# Fitting a helical minibinder to ribosomal protein uS8

The starting design is a helical minibinder of 73 residues, rich in glutamate, with no reliably predicted position on its target. That target is the small ribosomal subunit protein uS8 from Katanobacteria. All structures and outcomes here are computed, and none is confirmed by experiment.

Target sequence: MVMDTISNMLSSIKNASAVGKEFVELPYTKVNEAILEVLKKADFVAEAKVFKEKESSHKSLHIDLLYDDLGAPKIRKAGRISKPGRRIFKGYTELKRFVPGTGVWVVSTPRGILSSNEAKSKKLGGEIICEVM

Starting design: DEDEEEMERLFRMIFELLFEIYEYIEEIGDEEKEEAAEKLEEELDNAKSIEDYEKIFAKAERLLEELEEEAQQ

Predicted starting complex, target first:
């Protein structure tokens, strides 16, 4: 079975954070880059950069992980919500609003991949990709 | 619940149309049709019945057709 690249990224970040790694590197996808931008804006990752190693034919993502003042990982939970066999769409009033720093829904809207707070303020509903807390 | 499943299906179908609509709007830059798409989002959020969703679906189909014709010019 072909692995879901979004689920793979989320699992990789969560696992690396749990053991205190400074960064994770993963194969590039356009969707994962957009998800990471949302996570960066919500302060769940420090940075995400696209790079290509010497002699590699494909691009990769370098993801700098975040920890709080006590050394605990910023991301404690990360999971897919919408899946190919059961896609989850919600209107903007049904999107979860988070106190900044406590969590985020990453939402695929007709105008881009946004946080639930941003999608809600722009009155855009869409597909709920994942939840990060 | 079968009514809930049908409403979820219609919701998904309408958003799939909106995704295509906004692709055309970004490419063409039609402010009037952008306002129409935003209005459809509001109607969808206020919709309460399968009949409401079906009306919104028909409007989204027409808007997409108009954008497709505009893009060919």
């Amino acid at each position: 079975m072909v692995m879901d690249t979004i689920s793979n990224m989320l699992s990789s970040i969560k696992n690396a954070s749990a053991v205190g790694k400074e960064f994770v590197e993963l194969p590039y996808t356009k969707v994962n880059e957009a998800i990471l931008e949302v996570l960066k804006k919500a302060d769940f990752v420090a940075e995400a950069k696209v790079f290509k190693e010497k002699e590699s034919s494909h691009k990769s993502l370098h993801i700098d992980l975040l920890y709080d003042d006590l050394g605990a990982p910023k991301i404690r939970k990360a999971g897919r919500i919408s899946k190919p066999g059961r896609r989850i769409f919600k209107g903007y009033t049904e999107l979860k609003r988070f106190v900044p720093g406590t969590g985020v829904w990453v939402v695929s809207t007709p105008r881009g991949i946004l946080s639930s707070n941003e999608a809600k303020s722009k009155k855009l509903g869409g597909e709920i990709i994942c939840e990060v807390m | 619940d079968e009514d809930e499943e049908e409403m979820e299906r219609l919701f998904r179908m309408i958003f799939e149309l909106l995704f295509e609509i906004y692709e055309y709007i970004e490419e063409i830059g039609d402010e009037e049709k952008e306002e129409a798409a935003e209005k459809l989002e509001e109607e969808l959020d206020n919709a309460k019945s399968i009949e409401d969703y079906e009306k919104i679906f028909a409007k989204a189909e027409r808007l997409l057709e108009e954008l497709e014709e505009e893009a060919q010019q």

Each variant is made from the best design so far, called the parent, and is compared with it.

## Side chains along helices 1 and 2

The Glu41Met variant is set against the starting design, and its predicted binding is far superior. The binder now takes a definite position, with Met41, on helix 2, resting against the target's Tyr92 and Pro110. A flexible, nonpolar side chain probably suits these two rings better than a carboxylate, which is costly to remove from water. This variant becomes the parent.

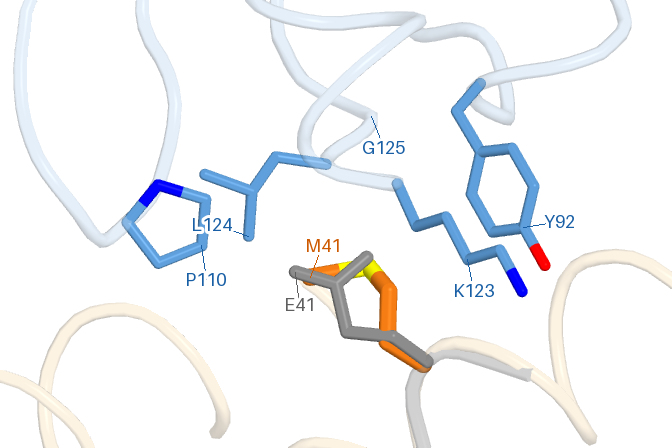
Glu41Met, with the old side chain in gray, the new one in orange, and target residues including Tyr92, Pro110 and Leu124 in blue. Dashes in these pictures mark polar contacts in a single prediction; the discussion ignores those that don't recur across predictions.

Next come Phe15Gln and Glu42Leu together, and predicted affinity worsens sharply. In the parent, Phe15 on helix 1 lies against the target's Phe89, Gly125 and Gly126, while Glu42 on helix 2 only grazes the target's Tyr92. The variant has no dependable placement. Glycines leave their backbone open to a flat ring, so the loss of Phe15 is a plausible cause, but this pair does not separate the two mutations.

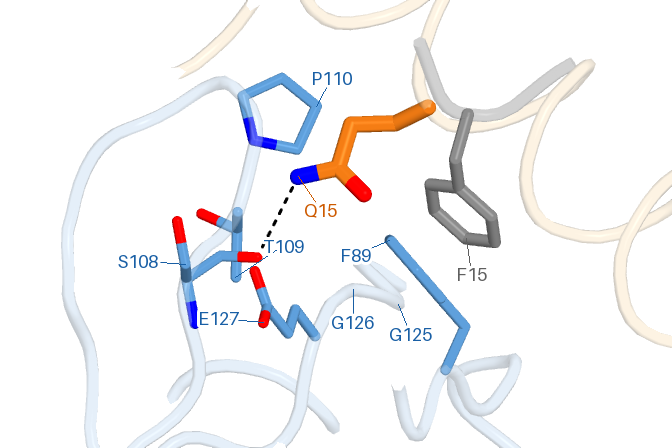
Phe15Gln, shown with target residues including Phe89, Gly125 and Gly126.

For Glu42Asp alone, predicted binding is down. The shorter side chain turns a marginal contact with the target's Tyr92 into a hydrogen bond. That looks like a gain, so the contacts do not explain the result. The parent keeps Glu42.

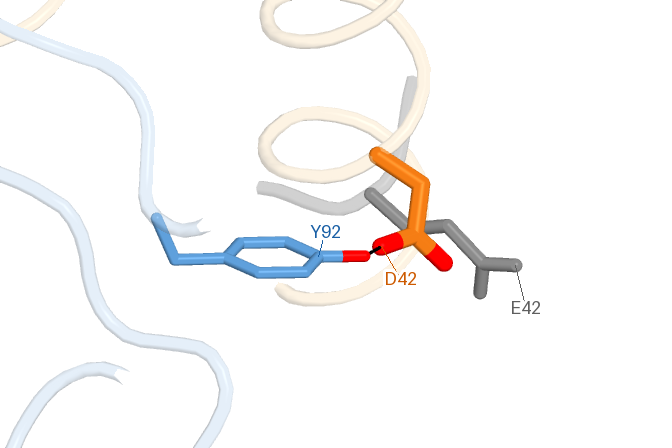
Glu42Asp beside the target's Tyr92.

With Asp45Leu, the design is expected to bind far worse. Asp45, on helix 2, sits against the target's Tyr92 and Thr93, hydrogen bonding to the backbone of both and to the Thr93 side chain. These residues begin a target helix, where free backbone NH groups typically welcome a carboxylate. Leucine is similar in size but cannot accept such bonds, and the binder loses its defined position.

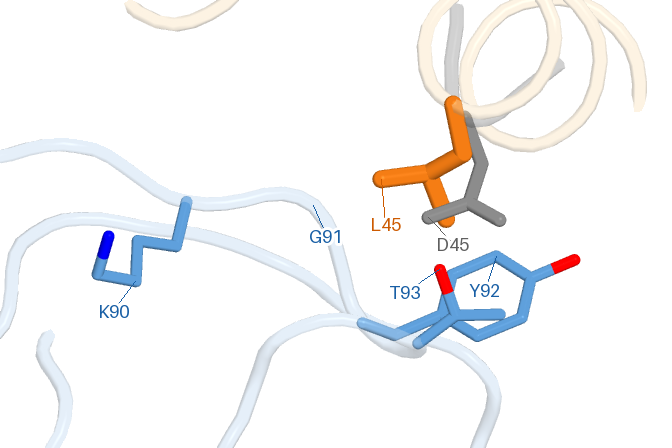
Asp45Leu, laid onto the parent's pose, with the target's Lys90, Gly91, Tyr92 and Thr93.

Glu38Val is worth a look, because it impairs modelled binding. Glu38, on helix 2, only brushes the target's Arg111, and valine makes no lasting contact at all. The loss may reflect weaker attraction to the arginine, or valine's poor fit to helical geometry.

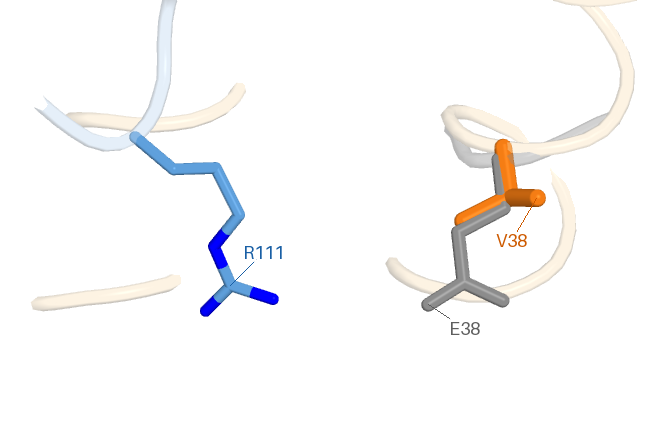
Glu38Val and the target's Arg111.

Set against the parent, the Asp45Glu variant is inferior in predicted binding. Glutamate retains the hydrogen bonds to the target's Tyr92 and Thr93 and also touches Gly91, so the contacts show no obvious defect. Perhaps the extra methylene makes the same bonds more costly to hold in place.

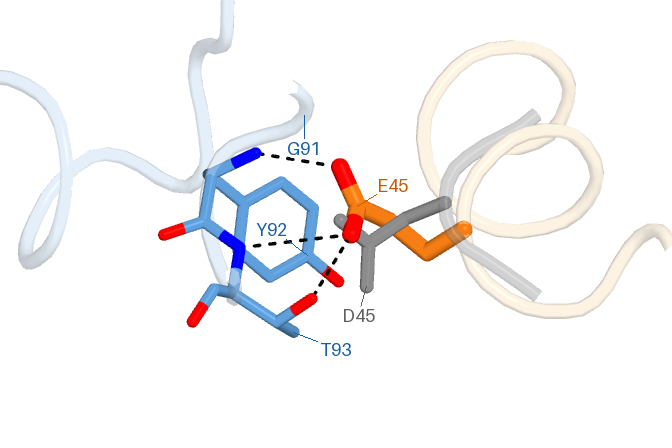
Asp45Glu with the target's Gly91, Tyr92 and Thr93.

Arg12Lys and Met41Lys come as a pair, and predicted affinity worsens greatly. In the parent, Arg12 on helix 1 leans on the target's Phe89, and Met41 covers the target's Tyr92 and Pro110. The variant cannot be placed with confidence. The first mutation conserves charge, while the second brings a charge to a largely nonpolar contact. That makes Met41Lys the likelier cause, though neither is tested alone.

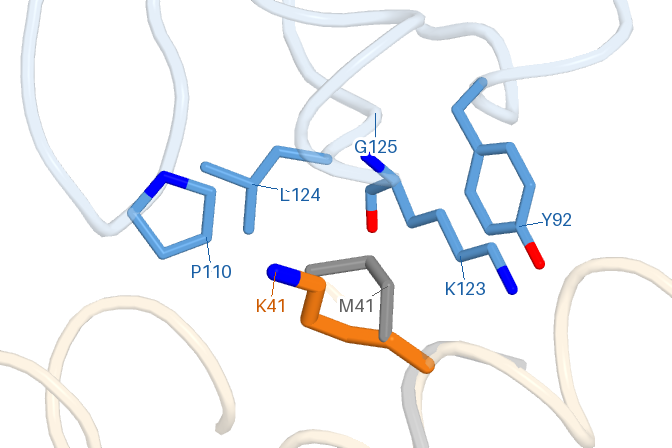
Met41Lys, laid onto the parent's pose, with target residues including Tyr92, Pro110 and Lys123.

For Met41Ser, computed binding is down by a wide margin. Serine only skims the target's Tyr92 and Lys123 and gives up methionine's contact with Pro110. The binder's Leu18 now meets that proline, without making up the loss. Position 41 appears to need both reach and nonpolar character, a combination that glutamate, lysine and serine all lack.

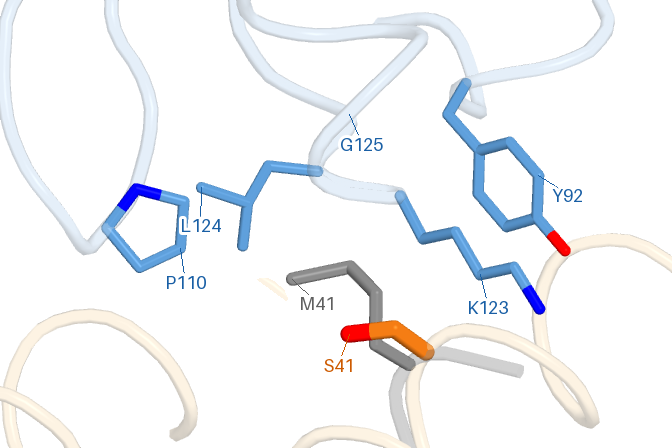
Met41Ser among target residues including Tyr92, Pro110 and Lys123.

The Phe15His variant is predicted to bind far worse. Where phenylalanine covers the target's Phe89, Gly125 and Gly126, histidine leaves the binder without a settled position. This time position 15 changes alone, and the result suggests that an aromatic ring is not enough: histidine is smaller than phenylalanine and, like glutamine, polar.

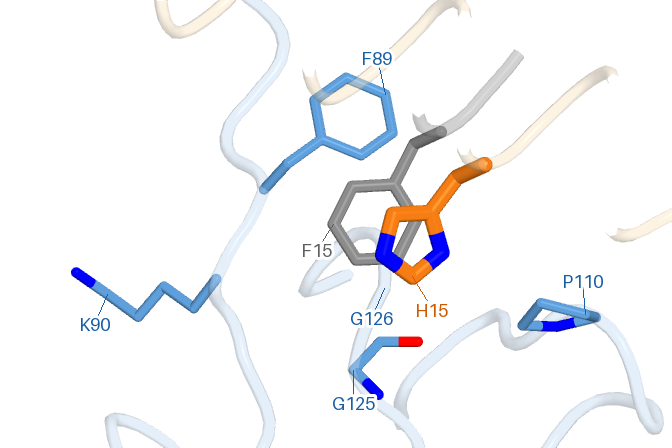
Phe15His with target residues including Phe89, Gly125 and Gly126.

## The target surface from Phe89 to Glu94

Asp45Gly deserves attention, because it severely impairs predicted binding. Glycine removes the side chain that bonds to the target's Tyr92 and Thr93, and no reliable complex emerges. It may also loosen helix 2. Since glycine cannot crowd anything, excess bulk is not the only way to fail here.

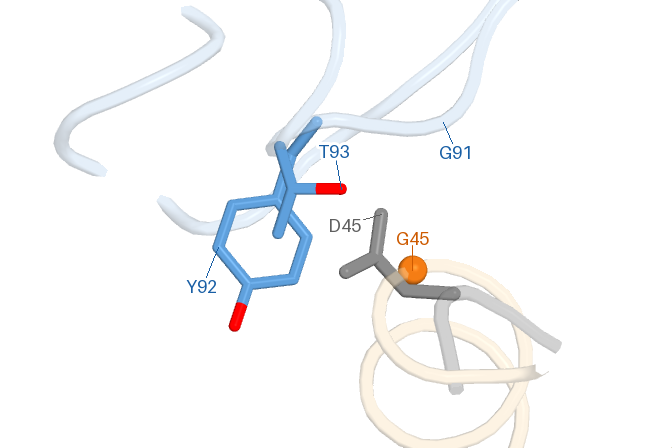
Asp45Gly and the target's Gly91, Tyr92 and Thr93.

Compared with the parent, Asp45Met is far inferior in modelled binding. Methionine cannot reproduce aspartate's hydrogen bonds to the target's Tyr92 and Thr93, and the binder's placement again becomes uncertain. The residue that helps at position 41 thus fails one helical turn away. Taken together, the mutations at position 45 suggest a need for a carboxylate, preferably on a short side chain.

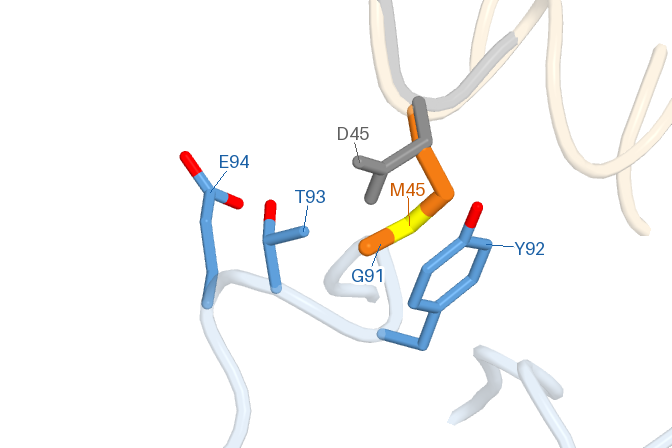
Asp45Met, laid onto the parent's pose, with the target's Gly91, Tyr92, Thr93 and Glu94.

With Phe11Tyr and Asn46Lys together, predicted affinity worsens. On helix 1, Tyr11 keeps phenylalanine's contacts with the target's Phe89 and Lys90 and adds a hydrogen bond to the backbone of Gly91. Position 46, on helix 2, has no persistent target contact before or after. The contacts leave the decline unexplained, and it cannot be assigned to either mutation.

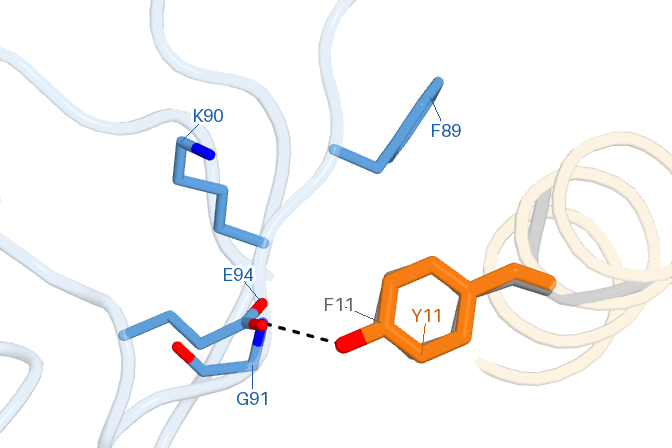
Phe11Tyr with the target's Phe89, Lys90, Gly91 and Glu94.

For Phe11Lys, predicted binding is up. Lysine gives up the ring's contact with the target's Lys90, but still lies along Phe89 and forms a salt bridge with Glu94. Its methylene groups probably supply enough packing while its charged tip reaches a partner that phenylalanine cannot use. This variant, carrying Lys11 and Met41, becomes the parent.

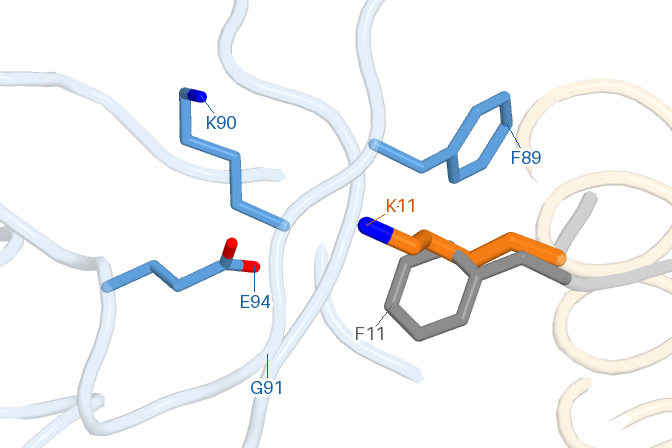
Phe11Lys with the target's Phe89, Lys90, Gly91 and Glu94.

## Around the target's Arg111, Phe89 and Pro110

With Arg12Gln and Glu38Asp, the design is expected to bind better. Gln12 rests on the target's Phe89, as arginine does. Glu38 has no stable target contact in this parent, whereas Asp38 forms a salt bridge with the target's Arg111. That bridge is an attractive explanation, but removing a positive charge near the target's Arg87 could also help. Both mutations pass into the new parent.

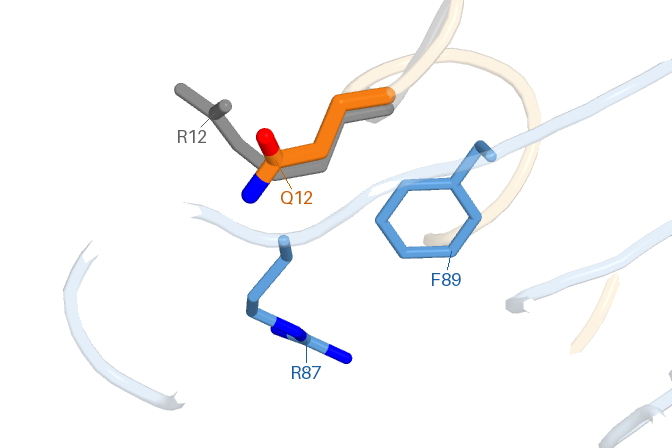
Arg12Gln beside the target's Arg87 and Phe89.

Glu34Lys is instructive, because it strongly impairs modelled binding. Glu34, a turn from Asp38 on helix 2, also makes a salt bridge with the target's Arg111. Lysine puts a positive charge next to that arginine, so the design probably pays twice, losing an attraction and gaining a repulsion.

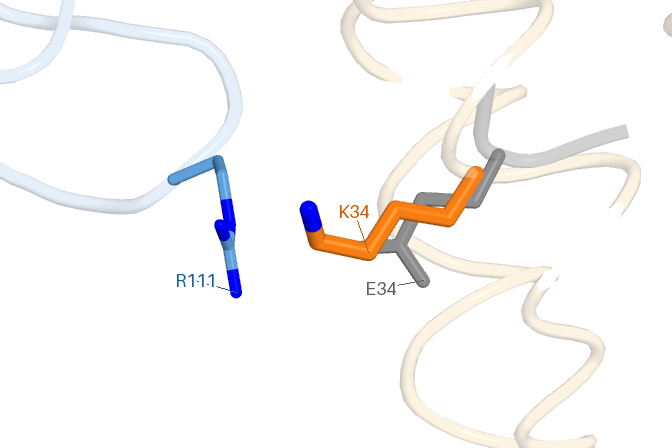
Glu34Lys and the target's Arg111.

Set against the parent, Gln12Ala is indistinguishable in predicted binding. Alanine still touches the target's Phe89, which suggests that the part of the side chain nearest the backbone is enough and that the amide adds little. The parent retains Gln12.

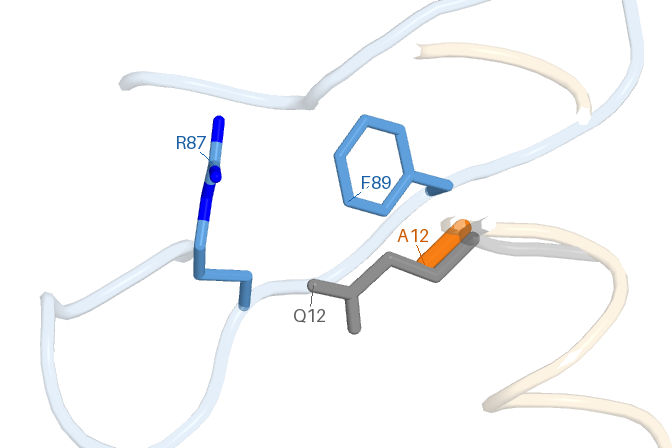
Gln12Ala beside the target's Arg87 and Phe89.

With Phe19Thr, predicted affinity worsens steeply. Phe19, on helix 1, spreads across the target's Ser108, Thr109 and Pro110, while threonine scarcely reaches the proline. The binder's Phe15 and Leu18 pick up contacts with Pro110, but Lys11 loses its bridge to the target's Glu94, Phe15 leaves the target's Lys90, and Met41 leaves the target's Tyr92. The large ring seems to help set how both helices sit.

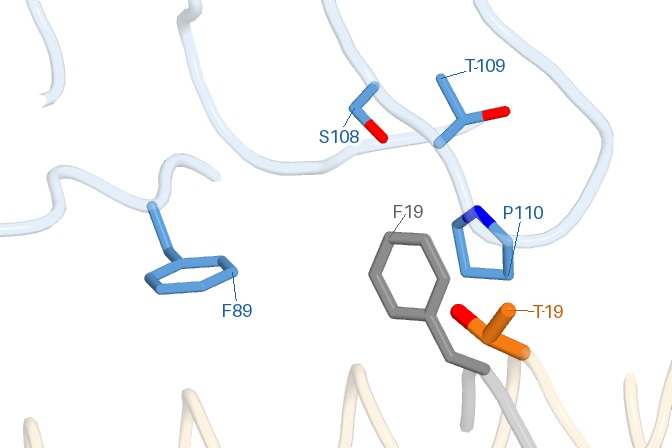
Phe19Thr with the target's Phe89, Ser108, Thr109 and Pro110.

## The interface as a whole

The best design carries Phe11Lys, Arg12Gln, Glu38Asp and Glu41Met. Its interface is modelled with confidence, and its predicted binding is far better than that of the starting design.

Final design: DEDEEEMERLKQMIFELLFEIYEYIEEIGDEEKEEAADKLMEELDNAKSIEDYEKIFAKAERLLEELEEEAQQ

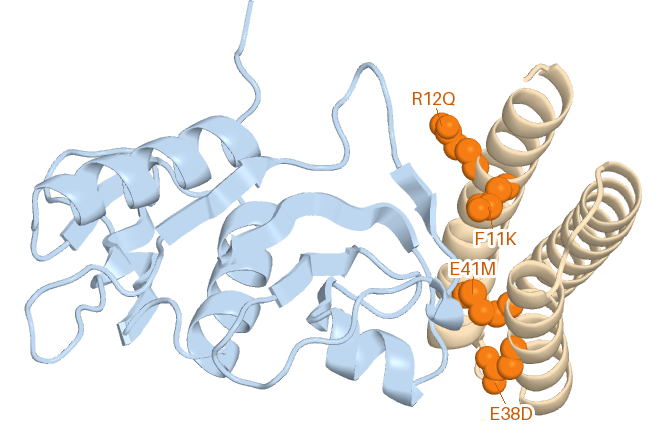
The final complex, with the target in pale blue, the binder in pale orange, and side chains that differ from the start as orange spheres.

The predictions favor a nonpolar center built from large binder side chains. Phe15 covers the target's Phe89, Lys90, Gly125 and Gly126, Phe19 covers its Ser108 to Pro110, and Met41 meets its Tyr92, Pro110 and Leu124. Beside this center, they favor aspartate at binder position 45, hydrogen bonded to the target's Tyr92 and Thr93.

Around the edge, they favor complementary charges: Lys11 for the target's Glu94, and Glu34 and probably Asp38 for its Arg111. The binder's Glu16 pairs with the target's Arg87, and its Tyr22 lies on the target's Pro110 and Arg111, though neither is tested by mutation. Position 12 accepts glutamine and alanine about equally.

The predictions argue against smaller or polar residues at positions 15, 19 and 41, against replacing Asp45 even with glutamate, and against a positive charge facing the target's Arg111. An added hydrogen bond at the edge is not enough reason to expect tighter binding.